Q: The target is the bacterial transcription elongation factor GreA: MEEKKNILTYEGLRKYEDELHNLKVVKRQEVAQKIKEAREQGDLSENAEYDAAKDEQRDIEARIEELEKLLKNAEVVVEDEVDLEKINIGCRVRILDMEYNEEMEYKIVGSTEANSLKGKISNESPVGKALIGAKVGDIVEVETQAGTITYKVLEIQRSN

The starting design is a helical minibinder of 64 residues: SERRLRRALSLAQLMIAEAEHSPDARGIYRDFLGLVERTRRAGFDIRGFDRIYEAFRRLIRERQ

Folding the sequences together gives this model.
Amino acid sequence: MEEKKNILTYEGLRKYEDELHNLKVVKRQEVAQKIKEAREQGDLSENAEYDAAKDEQRDIEARIEELEKLLKNAEVVVEDEVDLEKINIGCRVRILDMEYNEEMEYKIVGSTEANSLKGKISNESPVGKALIGAKVGDIVEVETQAGTITYKVLEIQRSN
Amino acid sequence: SERRLRRALSLAQLMIAEAEHSPDARGIYRDFLGLVERTRRAGFDIRGFDRIYEAFRRLIRERQ
Repeated sequence: MEEKKNILTYEGLRKYEDELHNLKVVKRQEVAQKIKEAREQGDLSENAEYDAAKDEQRDIEARIEELEKLLKNAEVVVEDEVDLEKINIGCRVRILDMEYNEEMEYKIVGSTEANSLKGKISNESPVGKALIGAKVGDIVEVETQAGTITYKVLEIQRSN
Repeated sequence: SERRLRRALSLAQLMIAEAEHSPDARGIYRDFLGLVERTRRAGFDIRGFDRIYEAFRRLIRERQ
């Protein structure tokens, strides 16, 4: 039984906190009212609307539980104390993809925030591990089944 | 407009690297396919994705 730590940036923490607040304060009450109104109609057609509202309620409560668990185990990176001399979690980095000669901007985040489509790289992934500790001007290589990825670090910024 | 294709290719390289060490390789594969399709619909030549596609196919088969 392994304790799971959810490494979050400040921005990630705020996003999850706002979502949890909205679910608990707004969405939960809205769906409860939908259920009440569906039952008060007393019509046979209400079964479909009642069933849909109950499904929504189940999804809302499940998401609340998921977020509460995630936030309870959260560990937040202090971005103001990040040493920008080298890449670390909480940094935004600009790199040159040397194969495609294109500059990309990636954010180094905890694994629960990772989303490669949005340019968020897990600090535990092979690319994230290879970037952490690198300085501006460094060339970083990562082997993949599609070949070697080669990046040149161009700039390191605080993630805000 | 060629910049969009190059950025999509660079992102696809990141995606296969992430998938190789992720328990959710299938989800990343679906995201990759979506990226390729959006790139095609935008009018770009998608042959540059073939190498990465084949790597995903190998990865998914090896995990079955």

How does it sit on the target?

A: The prediction cannot place it with confidence. All structures and binding changes here reflect a model's view of the interface, not measurements. Each design is compared with the parent, the best one so far, and every substitution is in the binder.

Q: What comes of methionine in place of Arg6 and leucine in place of Glu18?

A: Predicted binding is weaker. Two charged side chains on helix 1 become hydrophobic, but neither version has a reliable placement to show why that hurts.

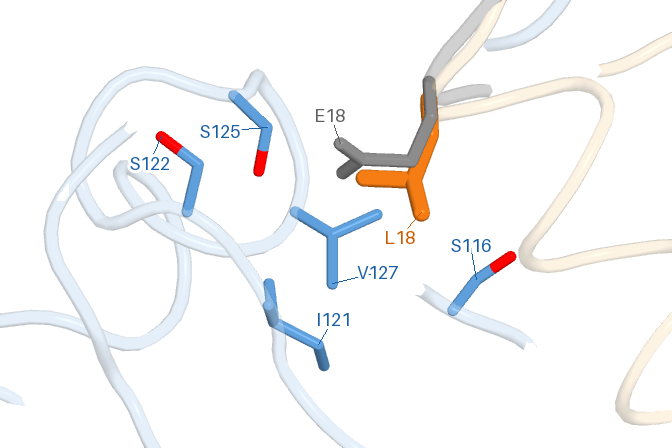
Leucine (orange) in place of Glu18 (gray), with target residues including Ile121, Ser122 and Ser125 in blue. In every panel, a dashed line is a polar contact in that particular model; the discussion ignores those that don't recur across predictions.

Q: And histidine in place of Arg6, with threonine in place of Glu18?

A: This also ranks lower. These shorter side chains stay polar but largely give up the charges. The binder's position remains uncertain, so no contact can be blamed.

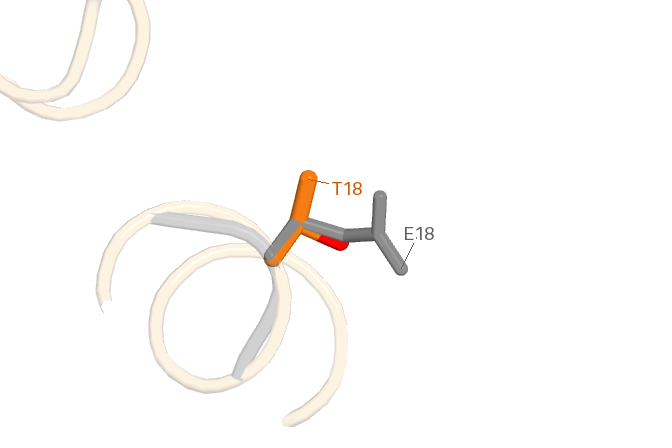
Threonine in place of Glu18, with the parent laid onto the new pose and no target residue close enough to draw.

Q: What about arginine in place of Gln13?

A: It comes out behind in the prediction. A neutral amide on helix 1 becomes a long, positive side chain, and no dependable interface emerges.

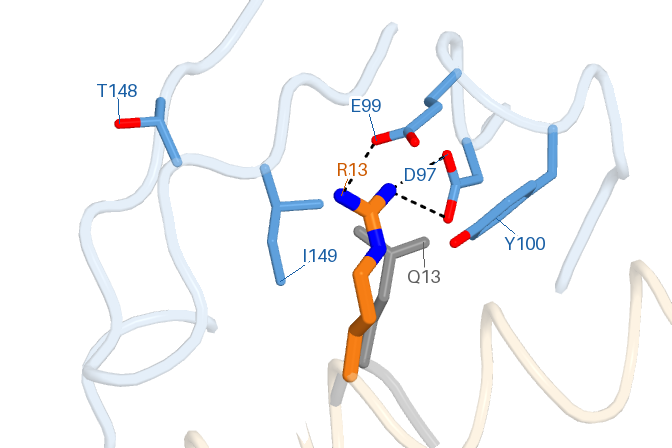
Arginine in place of Gln13, with the target's Asp97, Glu99, Tyr100 and Ile149.

Q: On helix 3, what does threonine in place of Arg58 do?

A: The ranking is about the same, so the parent stays. Shortening this side chain and removing its charge leaves the docking unresolved.

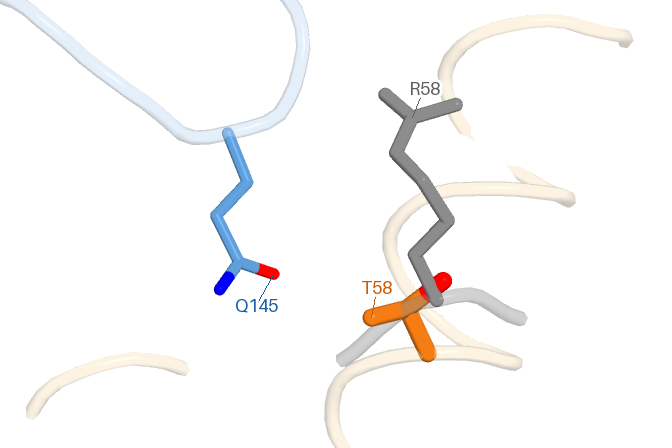
Threonine in place of Arg58, with the target's Gln145.

Q: How about tyrosine in place of Arg7 and histidine in place of Arg51?

A: The design underperforms in silico. Rings replace flexible, positive side chains on helices 1 and 3, with no trustworthy contacts to explain the drop.

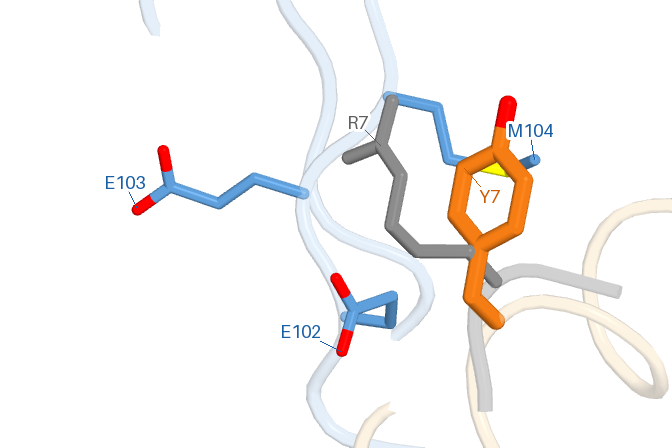
Tyrosine in place of Arg7, with the target's Glu102, Glu103 and Met104.

Q: And glutamine in place of Arg7, with lysine in place of Arg51?

A: Predicted binding is again weaker. Lysine keeps the charge and glutamine can still hydrogen bond, but the placement is uncertain and their effects cannot be separated.

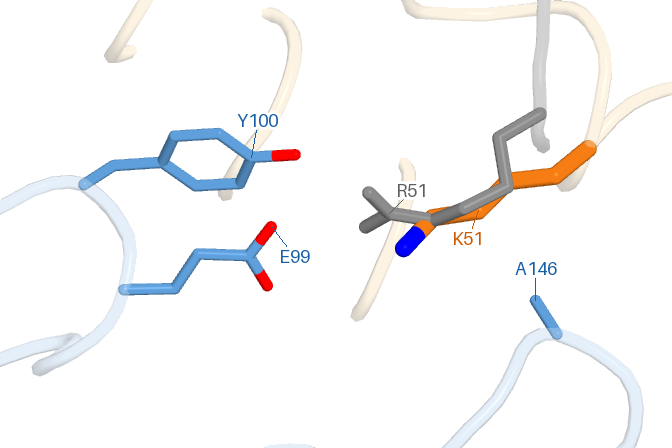
Lysine in place of Arg51, with the target's Glu99, Tyr100 and Ala146.

Q: What if methionine in place of Arg6 comes with leucine in place of Ala17?

A: That ranks lower. Helix 1 loses a charge and gains hydrophobic bulk without settling on the target, and either substitution could be responsible.

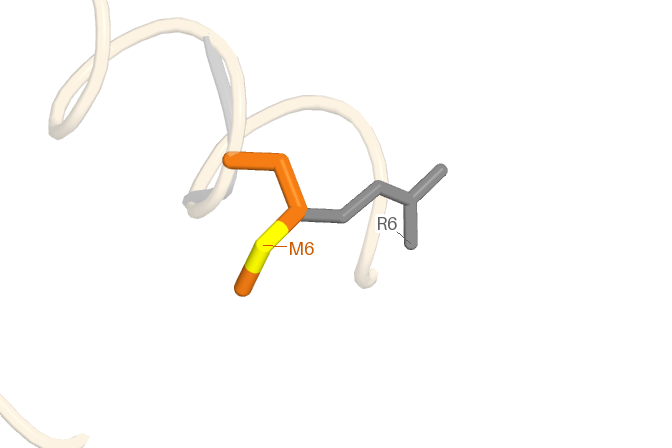
Methionine in place of Arg6, with the parent overlaid on the new pose and no target residue within drawing range.

Q: How does lysine in place of Ile16 fare?

A: It falls behind in the prediction. Helix 1 may prefer a hydrophobic side chain here to a charged one, though no firm interface is available to support that inference.

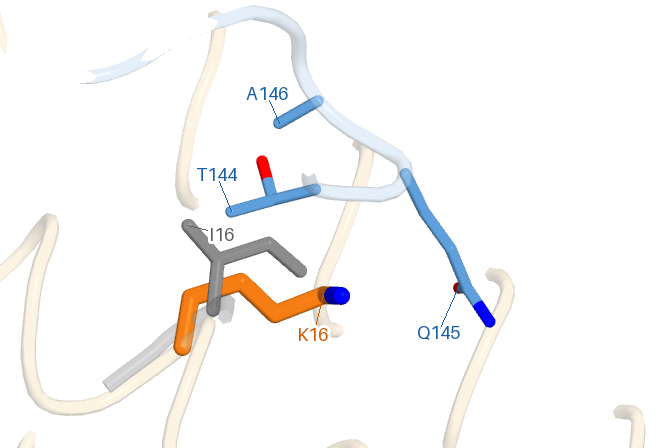
Lysine in place of Ile16, with the target's Thr144, Gln145 and Ala146.

Q: What about lysine in place of Arg7 and alanine in place of Ser10?

A: This underperforms in silico, leaving the starting design as the parent. Both substitutions reduce the hydrogen bonding capacity of helix 1, but without a settled pose the cause is unclear.

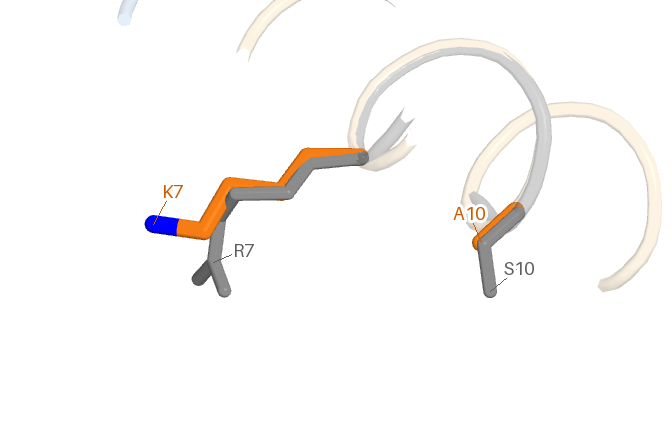
Alanine in place of Ser10 and lysine in place of Arg7, with the parent overlaid on the new pose and no target residue near enough to show.

Q: And valine in place of Leu14, with alanine in place of His21?

A: Predicted binding is stronger, and this becomes the parent. The binder now takes a defined position, with Val14 against the target's Tyr106 and Ala21 against its Ser125. Smaller side chains may let helix 1 lie closer to the surface, though the credit belongs to the pair.

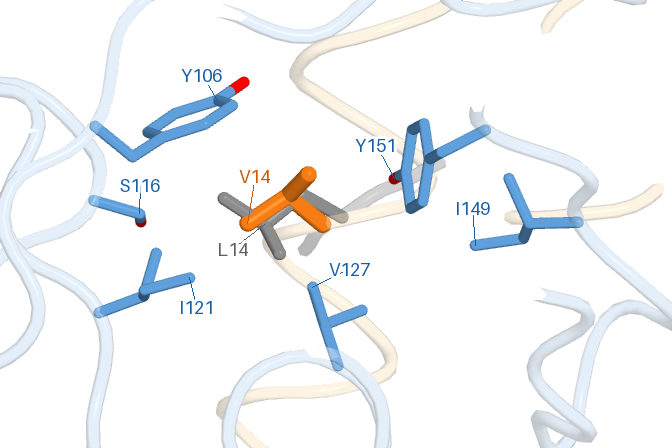
Valine in place of Leu14, with target residues including Tyr106, Ile121 and Val127.

Q: What follows from valine in place of Glu20 and asparagine in place of Ala21?

A: The design ranks lower. Glu20 lies against the target's Pro126, Thr144 and Gln145 and hydrogen bonds to the Gln145 backbone, whereas valine keeps only the packing with Gln145. Asn21 trades the Ser125 contact for a hydrogen bond to the backbone of the target's Glu124. The binder's Gln13 gains a bond to the target's Asp97, but Gln13, Ile16 and Ala17 each lose a packing contact, suggesting a less snug helix.

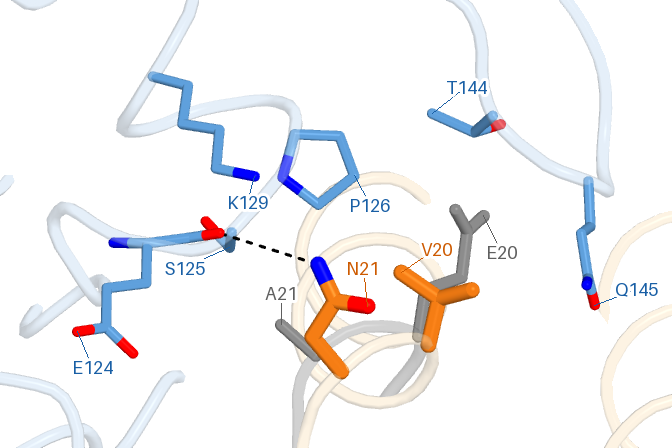
Valine in place of Glu20 and asparagine in place of Ala21, with the target's Glu124, Ser125, Pro126, Thr144 and Gln145.

Q: How about tryptophan in place of Leu9 and histidine in place of Glu20?

A: Predicted binding is far weaker. In the parent, Leu9 rests on the target's Tyr100 and Glu20 holds its Gln145 loop, while this design cannot be placed reliably. The rings may fit those sites poorly, but neither is assessed alone.

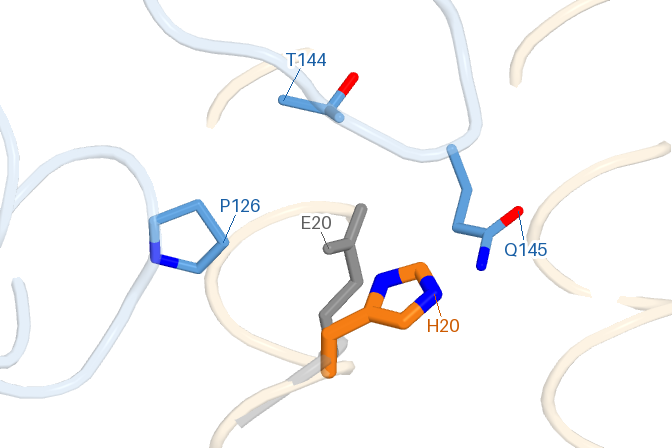
Histidine in place of Glu20, with the target's Pro126, Thr144 and Gln145.

Q: On helix 2, what does glutamate in place of Arg26 do?

A: It comes out far ahead in the prediction and is carried forward. Neither side chain touches the target consistently, so contacts do not explain the gain. Reversing the charge might suit this acidic target, or ease repulsion within the arginine-rich binder.

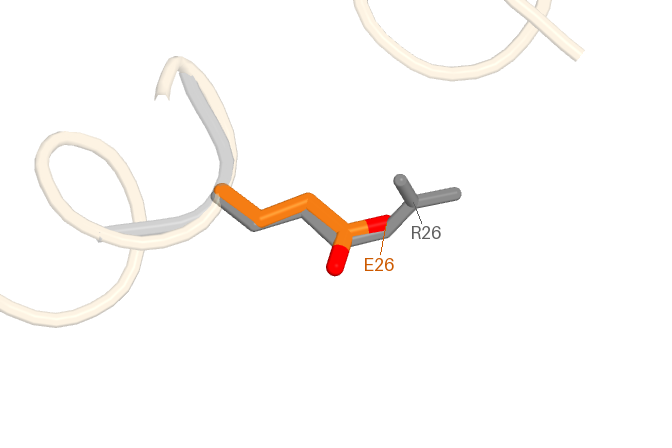
Glutamate in place of Arg26, with no target residue close enough to draw.

Q: What about histidine in place of Leu9 and tyrosine in place of Met15?

A: That ranks much lower. His9 still meets the target's Tyr100, but Tyr15 lies on its Ser116, where methionine lay on Leu117. The binder's Arg7, Leu11 and Glu18 also lose their packing with the target's Met104, Ser116 and Ser122, respectively. One or both rings may be shifting helix 1.

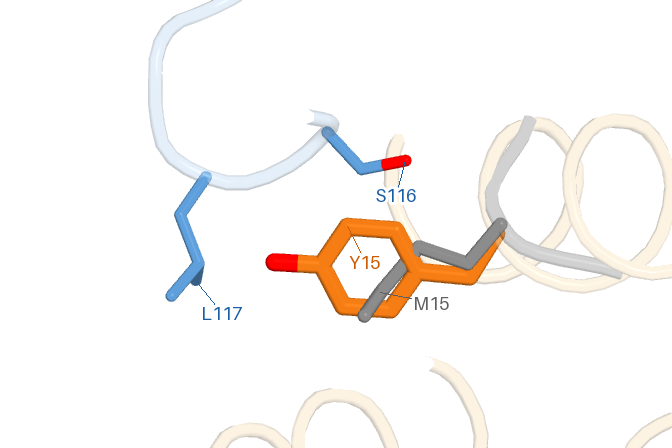
Tyrosine in place of Met15, with the target's Ser116 and Leu117.

Q: And lysine in place of Arg38?

A: It comes out about level in the prediction and is not kept. This helix 2 arginine only grazes the target's Leu117, and lysine keeps the charge without a lasting contact, so little seems to be at stake.

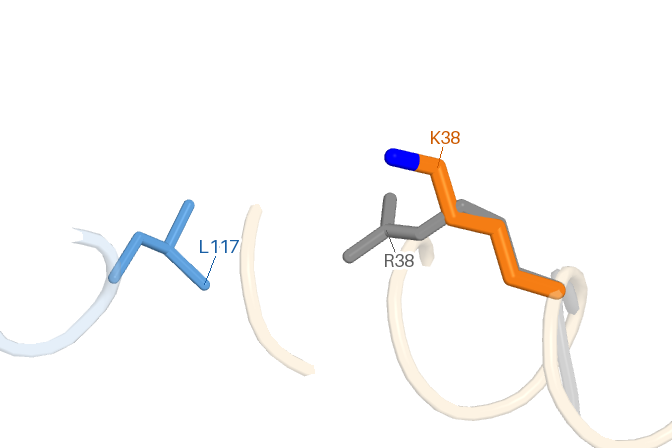
Lysine in place of Arg38, with the target's Leu117.

Q: What happens with asparagine in place of both Arg3 and Gln13?

A: The design underperforms badly in silico. Arg3 forms a salt bridge with the target's Glu102, which the short, neutral asparagine hardly reaches. Position 13 keeps its contact with the target's Ile149, and Ala17 gains one with its Val127. The lost bridge is a plausible cause, though the pairing prevents a verdict.

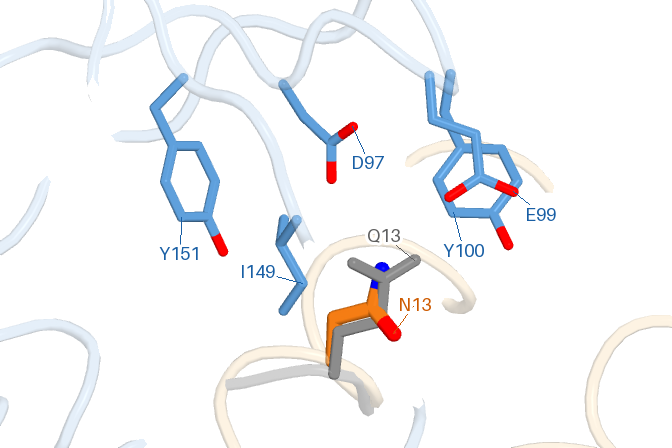
Asparagine in place of Gln13, with target residues including Asp97, Glu99 and Ile149.

Q: How about leucine in place of Arg7 and lysine in place of Gln13?

A: Predicted binding is essentially unchanged, and the parent stays. Leucine still touches the target's Glu102 but gives up arginine's salt bridge there, its packing with Met104 and its hydrogen bond to the Glu103 backbone. Lys13 keeps the target's Ile149, adds Tyr100 and forms salt bridges with Asp97 and Glu99. The gains and losses may cancel.

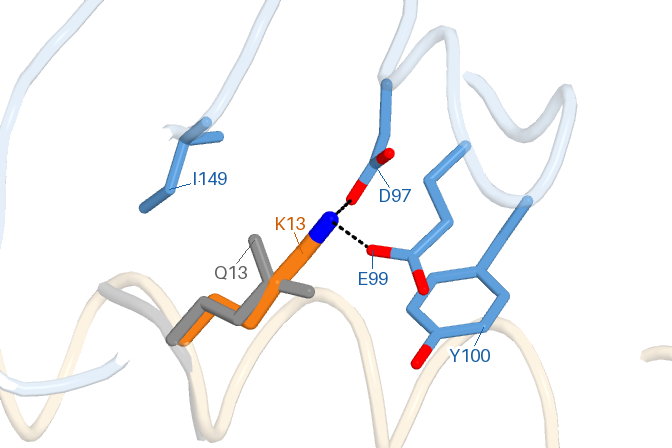
Lysine in place of Gln13, with the target's Asp97, Glu99, Tyr100 and Ile149.

Q: And methionine in place of Glu2, with valine in place of Ile52?

A: This outperforms the parent in silico and replaces it. Position 2 has no persistent target contact either way, and position 52, on helix 3, just brushes the target's Ala146 in both. The benefit may be indirect: Gln13 gains a hydrogen bond to the target's Glu99, while Ala17 and Arg51 settle against its Val127 and Ala146, although Arg7 loses its salt bridge to Glu102.

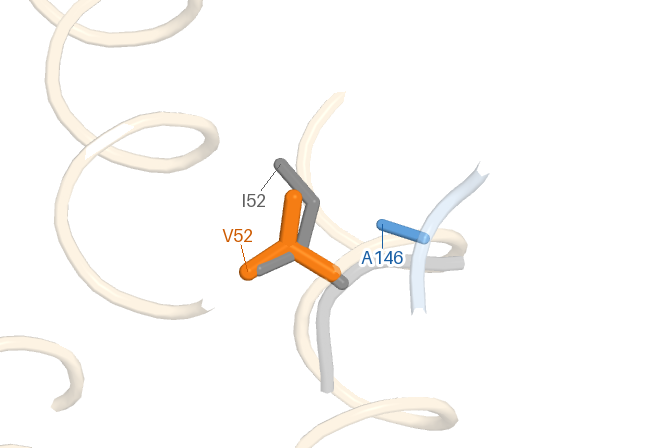
Valine in place of Ile52, with the target's Ala146.

Q: What does isoleucine in place of Arg6 do?

A: It ranks lower. Isoleucine keeps the packing against the target's Tyr100 and Glu102 but cannot form arginine's salt bridge with Glu102. The binder's Arg7 regains its own bridge there, apparently without making up the loss. A preference for positive charge at position 6 would also fit the methionine and histidine designs.

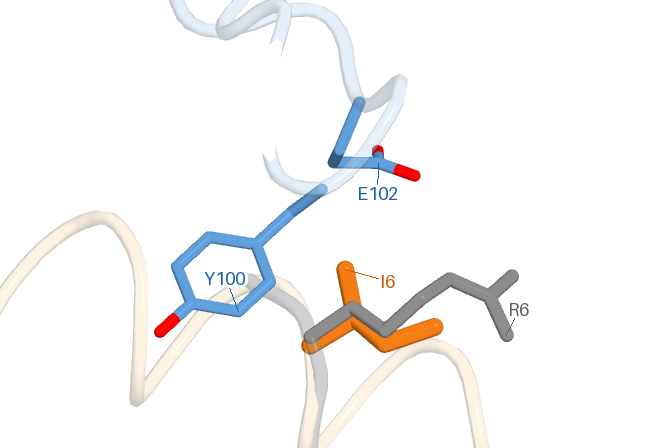
Isoleucine in place of Arg6, with the target's Tyr100 and Glu102.

Q: Which design is best overall?

A: The one carrying Met2, Val14, Ala21, Glu26 and Val52: SMRRLRRALSLAQVMIAEAEASPDAEGIYRDFLGLVERTRRAGFDIRGFDRVYEAFRRLIRERQ

Its predicted binding is far stronger than the starting design's, and its interface is modelled with confidence.

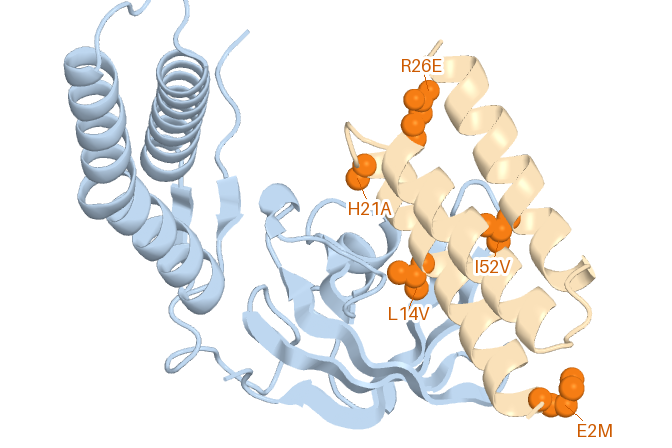
The whole final complex, with the target pale blue, the binder pale orange and the side chains that differ from the start as orange spheres.

Q: What does this target want from a binder?

A: The predictions favor an interface carried by helix 1. At one end, arginines at 3 and 6 pair with the target's Glu102, with Arg7 packed alongside. Polar Ser10 and Gln13 hydrogen bond to the target's Asp97 and Glu99, while nonaromatic, hydrophobic Leu9, Val14 and Met15 cover its Tyr100, Tyr106 and Leu117. Farther along, glutamates at 18 and 20 bond to the target's backbone at Ser122 and Gln145, beside small alanines at 17 and 21.

Helix 3 adds support through Arg51, which forms a salt bridge with the target's Glu99, and glutamate is favored over arginine at 26 despite making no steady contact. The predictions disfavor removing the charge at 6, or putting arginine at 13 or lysine at 16, though those two are judged only in the starting design. With the caution due to paired substitutions, they also argue against rings at 9 and 15 and against giving up Arg3, Glu18 or Glu20.